A methionine on a helix, with serines to one side and acidic residues to the other, marks this site on acyl carrier protein from Eubacteriales. The binder is a 119-residue nanobody, numbered sequentially rather than by an antibody scheme. All structures and binding outcomes here are computer predictions, not measurements.

Target sequence: MSMEKQFKELVSQYCQVSPDNLKGDSRFREDLDFSSLDFMSFLGELEDEFDIELQQERIVNIRTIDEALSMIQDLQEAS

Starting nanobody: EVQLVESGGGVVQPGGSLRLSCAASGSGHVLIVMYWYRQAAGIERELIATIGIYGDINYVDSVKGRFTISRDNSENTMYLQMNSLRAEDTGLYYCAALMLRRTTVSVYWGQGTLVTVSS

Modelled complex:
């Protein structure tokens, strides 16, 4: 399963949007209705599933699906 | 390890204002939800305001309209603007942060800052 498909499957567990309907410009708060607690739970599972360590500086700038995917890619390349 | 340090407490007259700050320091942790609590003598600590990283804010009724919580995510600092202070607002004010890392939940507390409202 591709990283993007795996990521979108995880996102869909927290909202009413199927993985196939998640667009790159979908916003976690405004379009997908994540609360801060939903986002916190999602980030915990994201770290575990992709074996990455997230930092406050990166997280505060993440608004959309594409931004989160770029962050994951950056963190995996910096490994 | 996250460390929380409150400041801005003091003595004010009824109707006065104070601005509390809670500075968070540490590395490797993400602070998604932060809280203000207060504790008057002989009473259990009371949650008064919450703020999430998305700016989702909640207040208890007794402070709504008088207190304003805000957060500067770039500096990991949370604020509580307290206006129209009353004697019953006197107490120790604590900040707290909830952190979830993978599946581990941790709560971090500050030391508290004293607010005294008296004439």
């Amino acid at each position: 399963m591709s990283m993007e498909k795996q990521f979108k499957e995880l996102v869909s567990q927290y909202c009413q949007v199927s993985p196939d309907n998640l667009k790159g410009d979908s916003r976690f708060r405004e379009d997908l209705d994540f609360s801060s607690l939903d986002f916190m739970s999602f980030l915990g599972e994201l770290e575990d599933e992709f074996d990455i360590e997230l930092q406050q500086e990166r997280i505060v700038n993440i608004r959309t699906i594409d931004e989160a995917l770029s962050m994951i890619q950056d963190l995996q390349e910096a490994s | 390890e996250v460390q929380l340090v409150e400041s801005g407490g003091g003595v004010v007259q009824p109707g006065g204002s104070l601005r509390l700050s809670c500075a968070a320091s540490g590395s490797g942790h993400v602070l998604i939800v932060m809280y203000w609590y207060r504790q008057a003598a002989g009473i259990e600590r009371e949650l008064i305001a919450t703020i999430g990283i998305y700016g989702d804010i909640n207040y208890v009724d007794s402070v709504k309209g008088r207190f304003t919580i805000s957060r500067d995510n770039s500096e990991n600092t949370m604020y509580l603007q307290m206006n129209s202070l009353r004697a019953e607002d006197t107490g120790l004010y604590y900040c707290a942060a909830l952190m979830l890392r993978r599946t581990t939940v941790s709560v971090y507390w500050g030391q508290g800052t004293l607010v005294t409202v008296s004439s």

Each candidate adds one mutation to the baseline, the best nanobody so far.

## Candidate 1: T103→S

Q: What is the verdict on T103→S in CDR3?

A: Beneficial, by prediction, and it becomes the baseline. The starting nanobody has no reliable pose, so its contacts cannot be compared. Binder S103 rests against target G44 and hydrogen-bonds to that residue's backbone and to target E47 and D48. Serine keeps threonine's hydroxyl without the methyl, which may let it approach the helix more closely.

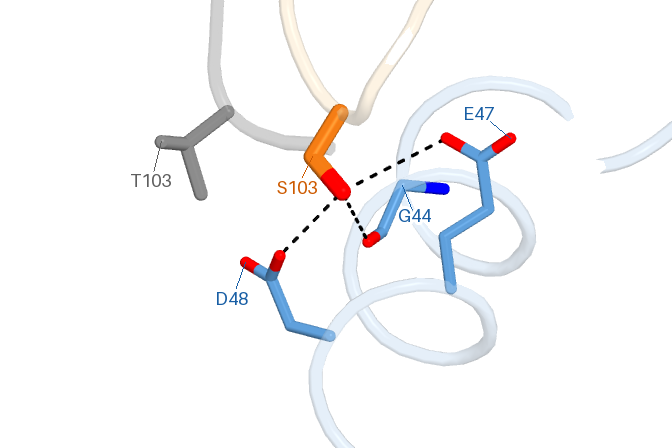
T103→S beside target G44, E47 and D48 (blue), with the old side chain (gray) overlaid on the pose of the new one (orange). Throughout, dashed lines are the polar contacts of just the one model drawn; some don't hold up in repeat predictions, and the text doesn't count them.

## Candidate 2: L98→F

Q: How does L98→F in CDR3 change binding?

A: It erodes predicted binding, so L98 stays. Leucine packs against target M40, and phenylalanine also reaches target L37. However, binder I53 loses its packing on target S36, as does binder S103 on target G44. The ring may be bulky enough to shift its neighbours.

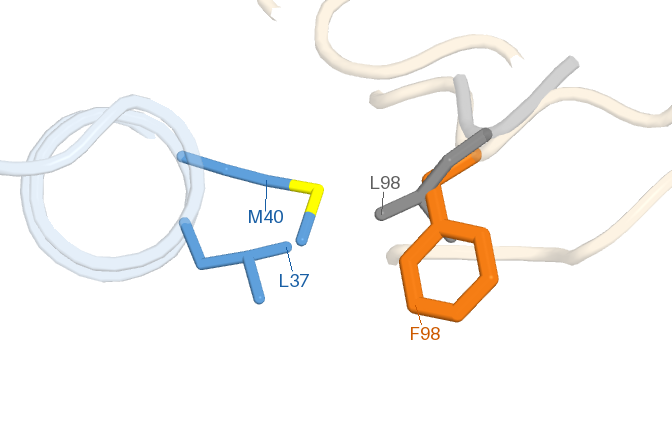
L98→F with target L37 and M40.

## Candidate 3: Y54→R

Q: Can I order Y54→R in CDR2 without worrying about losing binding?

A: No, binding is expected to drop, and the baseline stands. Tyrosine lies against target F28, R29, F34, S35 and F39, whereas the arginine variant cannot be placed with confidence. A positive charge probably suits this patch of three phenylalanines and an arginine poorly.

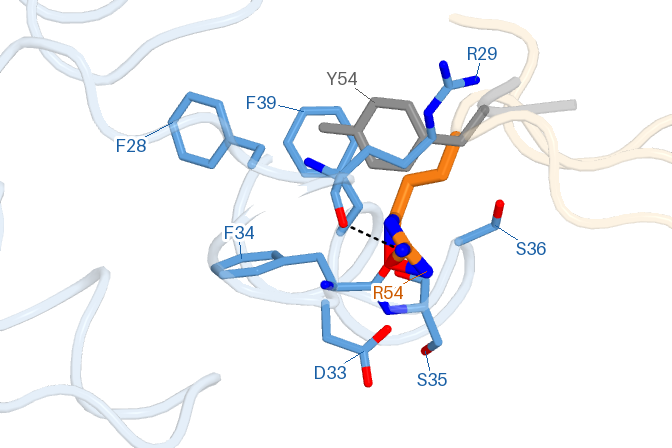
Y54→R with target F28, R29, F34, S35 and F39.

## Candidate 4: D56→E

Q: Does the D56→E variant in CDR2 bind more tightly than the baseline?

A: No, predicted binding is essentially unchanged, and D56 stays. Both acids hydrogen-bond to the side chain and backbone of target S36, so the extra length appears to be tolerated.

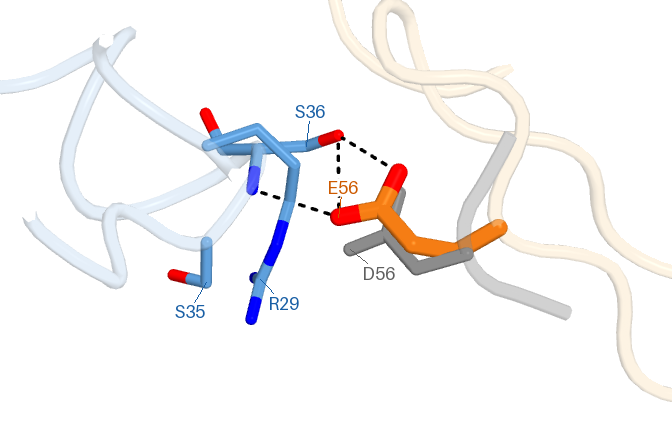
D56→E with target R29, S35 and S36.

## Candidate 5: V30→T

Q: Would one anticipate V30→T in CDR1 binding less well than the baseline?

A: Yes, weaker binding is predicted, and the mutation is dropped. Valine packs against target L54 and I59, while threonine instead hydrogen-bonds to target Q56. The two side chains are similar in shape, which suggests that this spot prefers a nonpolar one.

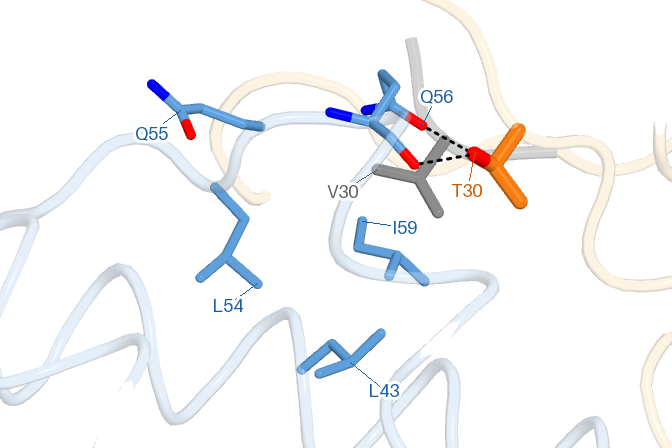
V30→T with target L54, Q56 and I59.

## Candidate 6: I32→H

Q: What is the verdict on I32→H in CDR1?

A: Strongly detrimental in the prediction, so I32 stays. Isoleucine sits against target S36 and M40, and with histidine no dependable pose emerges. A flat, polar ring is probably a poor substitute for aliphatic packing beside the methionine.

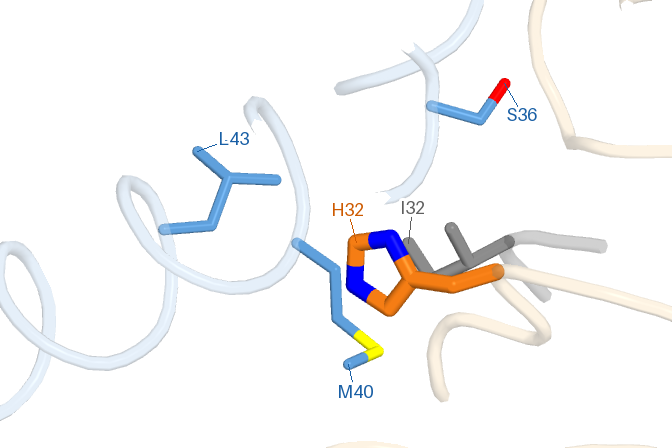
I32→H with target S36, M40 and L43.

## Candidate 7: H29→Y

Q: What does H29→Y in CDR1 do to binding?

A: It leaves modelled binding about as it is, and H29 stays. Histidine only grazes target Q56, while tyrosine packs against it and adds a hydrogen bond between their backbones. Binder D56, N76 and S103 each lose a hydrogen bond, which may cancel the gain.

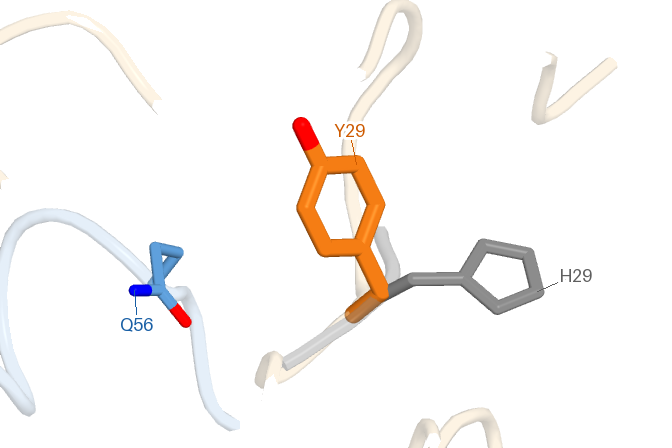
H29→Y with target Q56.

## Candidate 8: G28→V

Q: Can I order G28→V in CDR1 and expect to keep binding?

A: No, predicted binding falls, so G28 stays. Glycine lightly brushes target L54, and valine finds no lasting contact. Nearby, binder V30 moves off target L54 toward Q55 and Q56. Glycine may allow a loop shape that valine resists.

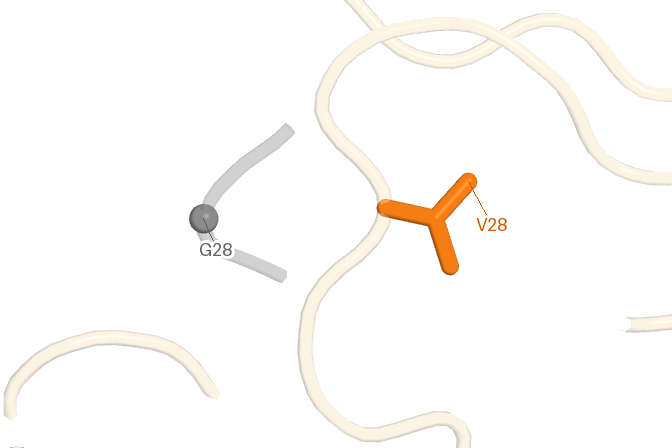
G28→V, with the old binder overlaid on the new pose and no target residue close enough to draw.

## Candidate 9: Y54→F

Q: Does the Y54→F variant in CDR2 bind more tightly than the baseline?

A: Yes, it is predicted to, and it becomes the baseline. Phenylalanine keeps the packing against target F28, R29, F34, S35 and F39, though a hydrogen bond from the binder backbone to target S36 disappears. These contacts alone do not explain the gain. The largely nonpolar patch may prefer a ring without a hydroxyl.

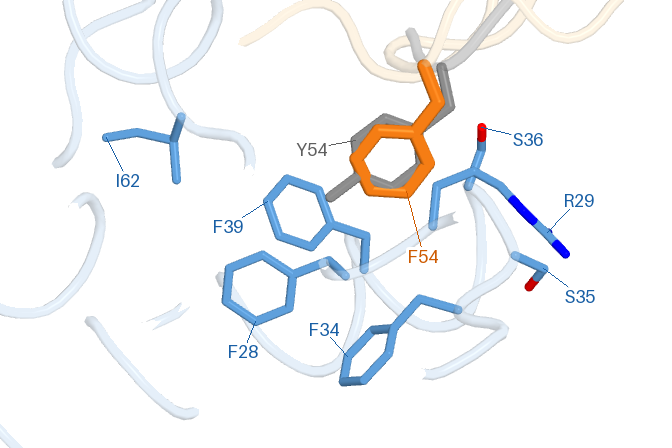
Y54→F with target F28, R29, F34, S35, S36 and F39.

## Candidate 10: H29→Q

Q: Would the H29→Q variant in CDR1 be expected to bind less well than the baseline?

A: Yes, predicted binding is weaker, so H29 stays. Both residues only skim target Q56, and the contacts offer no clear reason for the decline.

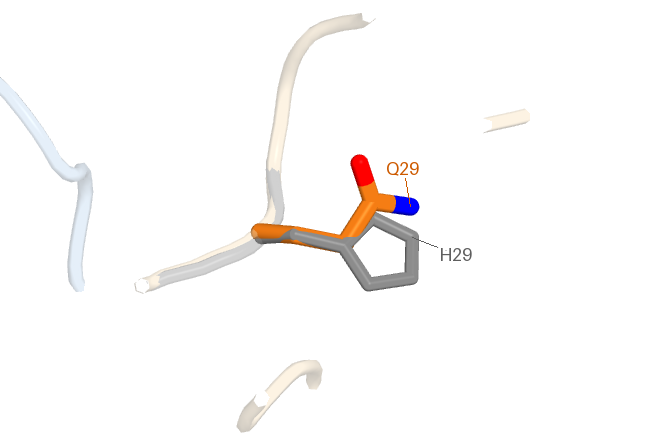
H29→Q, with no target residue near enough to show.

## Candidate 11: V33→I

Q: What is the verdict on V33→I in CDR1?

A: Neutral, as computed, and V33 stays. Valine scarcely reaches target S36, while the longer isoleucine packs against both S36 and L37. The added contact brings no evident benefit.

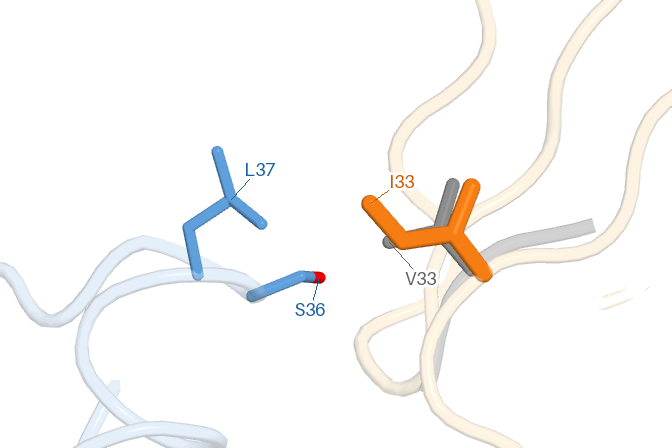
V33→I with target S36 and L37.

## Candidate 12: L100→V

Q: How does L100→V in CDR3 change binding?

A: Predicted binding stays about level, and L100 is kept. Leucine covers target L43 and G44, whereas valine leans on target M40. Binder R102 loses its salt bridge to target E53, and binder S103 loses two hydrogen bonds. New packing, including binder I32 against target L43, may compensate.

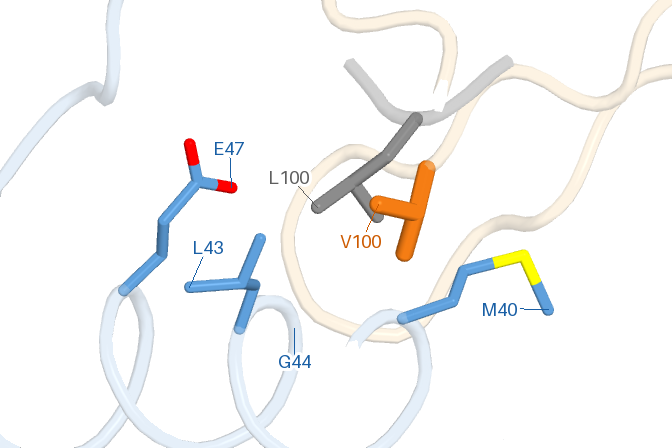
L100→V with target M40, L43, G44 and E47.

## Candidate 13: L100→G

Q: Can I order L100→G without risking binding?

A: No, binding is expected to drop, so L100 stays. Glycine gives up the packing on target L43 and G44 and only grazes target M40 and E47. Binder R102 and S103 lose the same bonds as with valine, so the likelier cause is the missing nonpolar side chain or a looser loop.

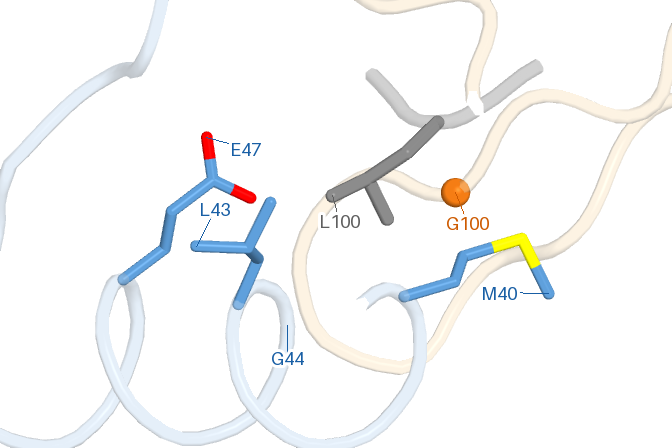
L100→G with target M40, L43, G44 and E47.

## Candidate 14: V30→L

Q: Does the V30→L variant in CDR1 bind more tightly than the baseline?

A: Yes, modelled binding is tighter, and the mutation is carried forward. Leucine keeps valine's contacts with target L54 and I59 and adds Q55 and Q56. Binder I53 also gains packing on target I59 and V60. A longer nonpolar side chain seems to fill this region better.

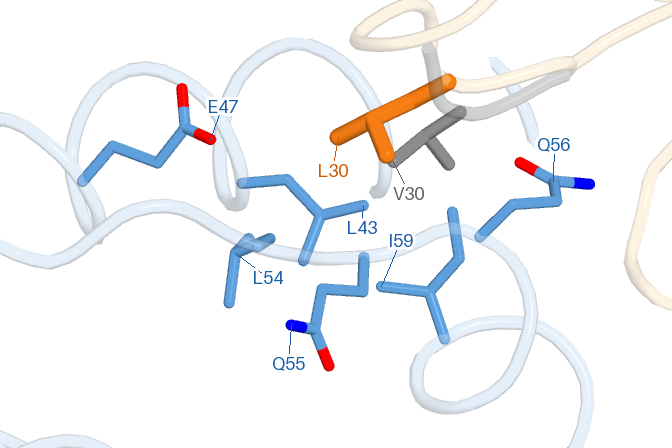
V30→L with target L54, Q55, Q56 and I59.

## Candidate 15: G52→D

Q: Would one anticipate G52→D in CDR2 binding less well than the baseline?

A: No, comparable binding is expected, and G52 stays. Aspartate packs against target S36, which glycine hardly reaches, and binder D56 gains a salt bridge to target R29. Binder I53 and D56 each lose a hydrogen bond to target S36, so the changes may balance.

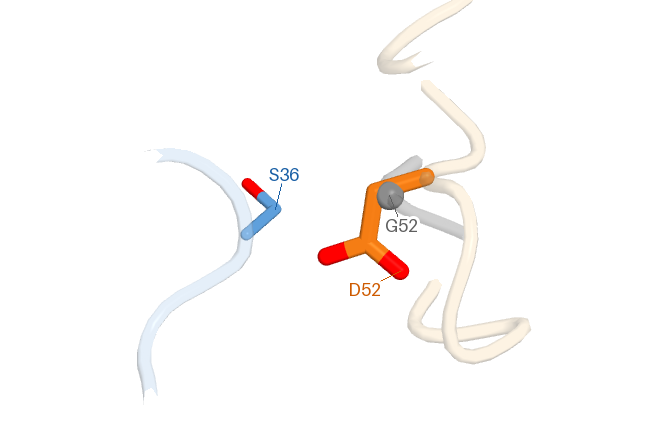
G52→D with target S36.

## Candidate 16: V105→P

Q: What is the verdict on V105→P in CDR3?

A: Beneficial, by prediction, and it joins the baseline. Both residues pack against target M40, but with proline, binder S103 gains packing on target G44 and hydrogen bonds to target E47. Proline restricts the backbone and may hold the loop in a favorable shape.

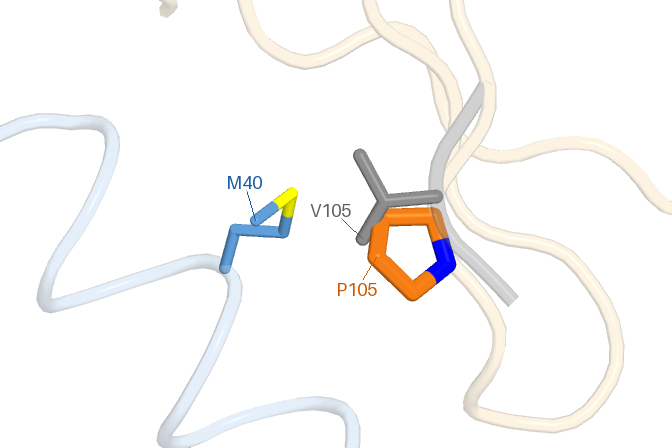
V105→P with target M40.

## Candidate 17: M99→T

Q: What does M99→T in CDR3 do to binding?

A: It leaves predicted binding much the same, so M99 stays. Binder M99 has no consistent target contact, and threonine only brushes target M40. Binder R102 gains a salt bridge to target E53 without apparent benefit.

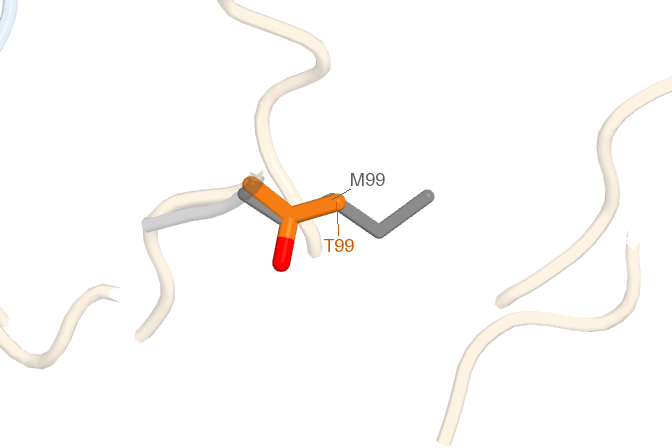
M99→T, with no target residue within drawing range.

## The resulting design

The best design combines V30→L/Y54→F/T103→S/V105→P. It has a confidently modelled interface and is predicted to bind far better than the start.

Final nanobody: EVQLVESGGGVVQPGGSLRLSCAASGSGHLLIVMYWYRQAAGIERELIATIGIFGDINYVDSVKGRFTISRDNSENTMYLQMNSLRAEDTGLYYCAALMLRRSTPSVYWGQGTLVTVSS

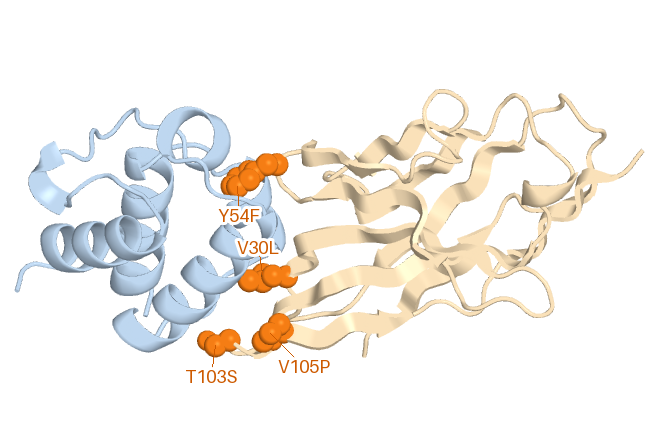
The final complex, with the target pale blue, the binder pale orange and the side chains from V30→L/Y54→F/T103→S/V105→P as orange spheres.

## What this target wants

The predictions favor nonpolar packing in three places. Binder position 54 needs an aromatic ring, preferably phenylalanine, against target F28, F34 and F39. Binder position 30 needs an aliphatic side chain, preferably leucine, against target L54 and I59. Binder I32, L98, L100 and P105 surround target M40, with valine tolerated at position 100.

Polar contacts flank this packing. Serine is preferred to threonine at binder position 103, beside target G44, E47 and D48, and either acid at binder position 56 can hydrogen-bond to target S36.

On the binder, the predictions advise against arginine at 54, threonine at 30, phenylalanine at 98, glycine at 100, valine at 28, glutamine at 29 and especially histidine at 32. Extra contacts alone, as with binder Y29, I33 or D52, do not ensure better predicted binding.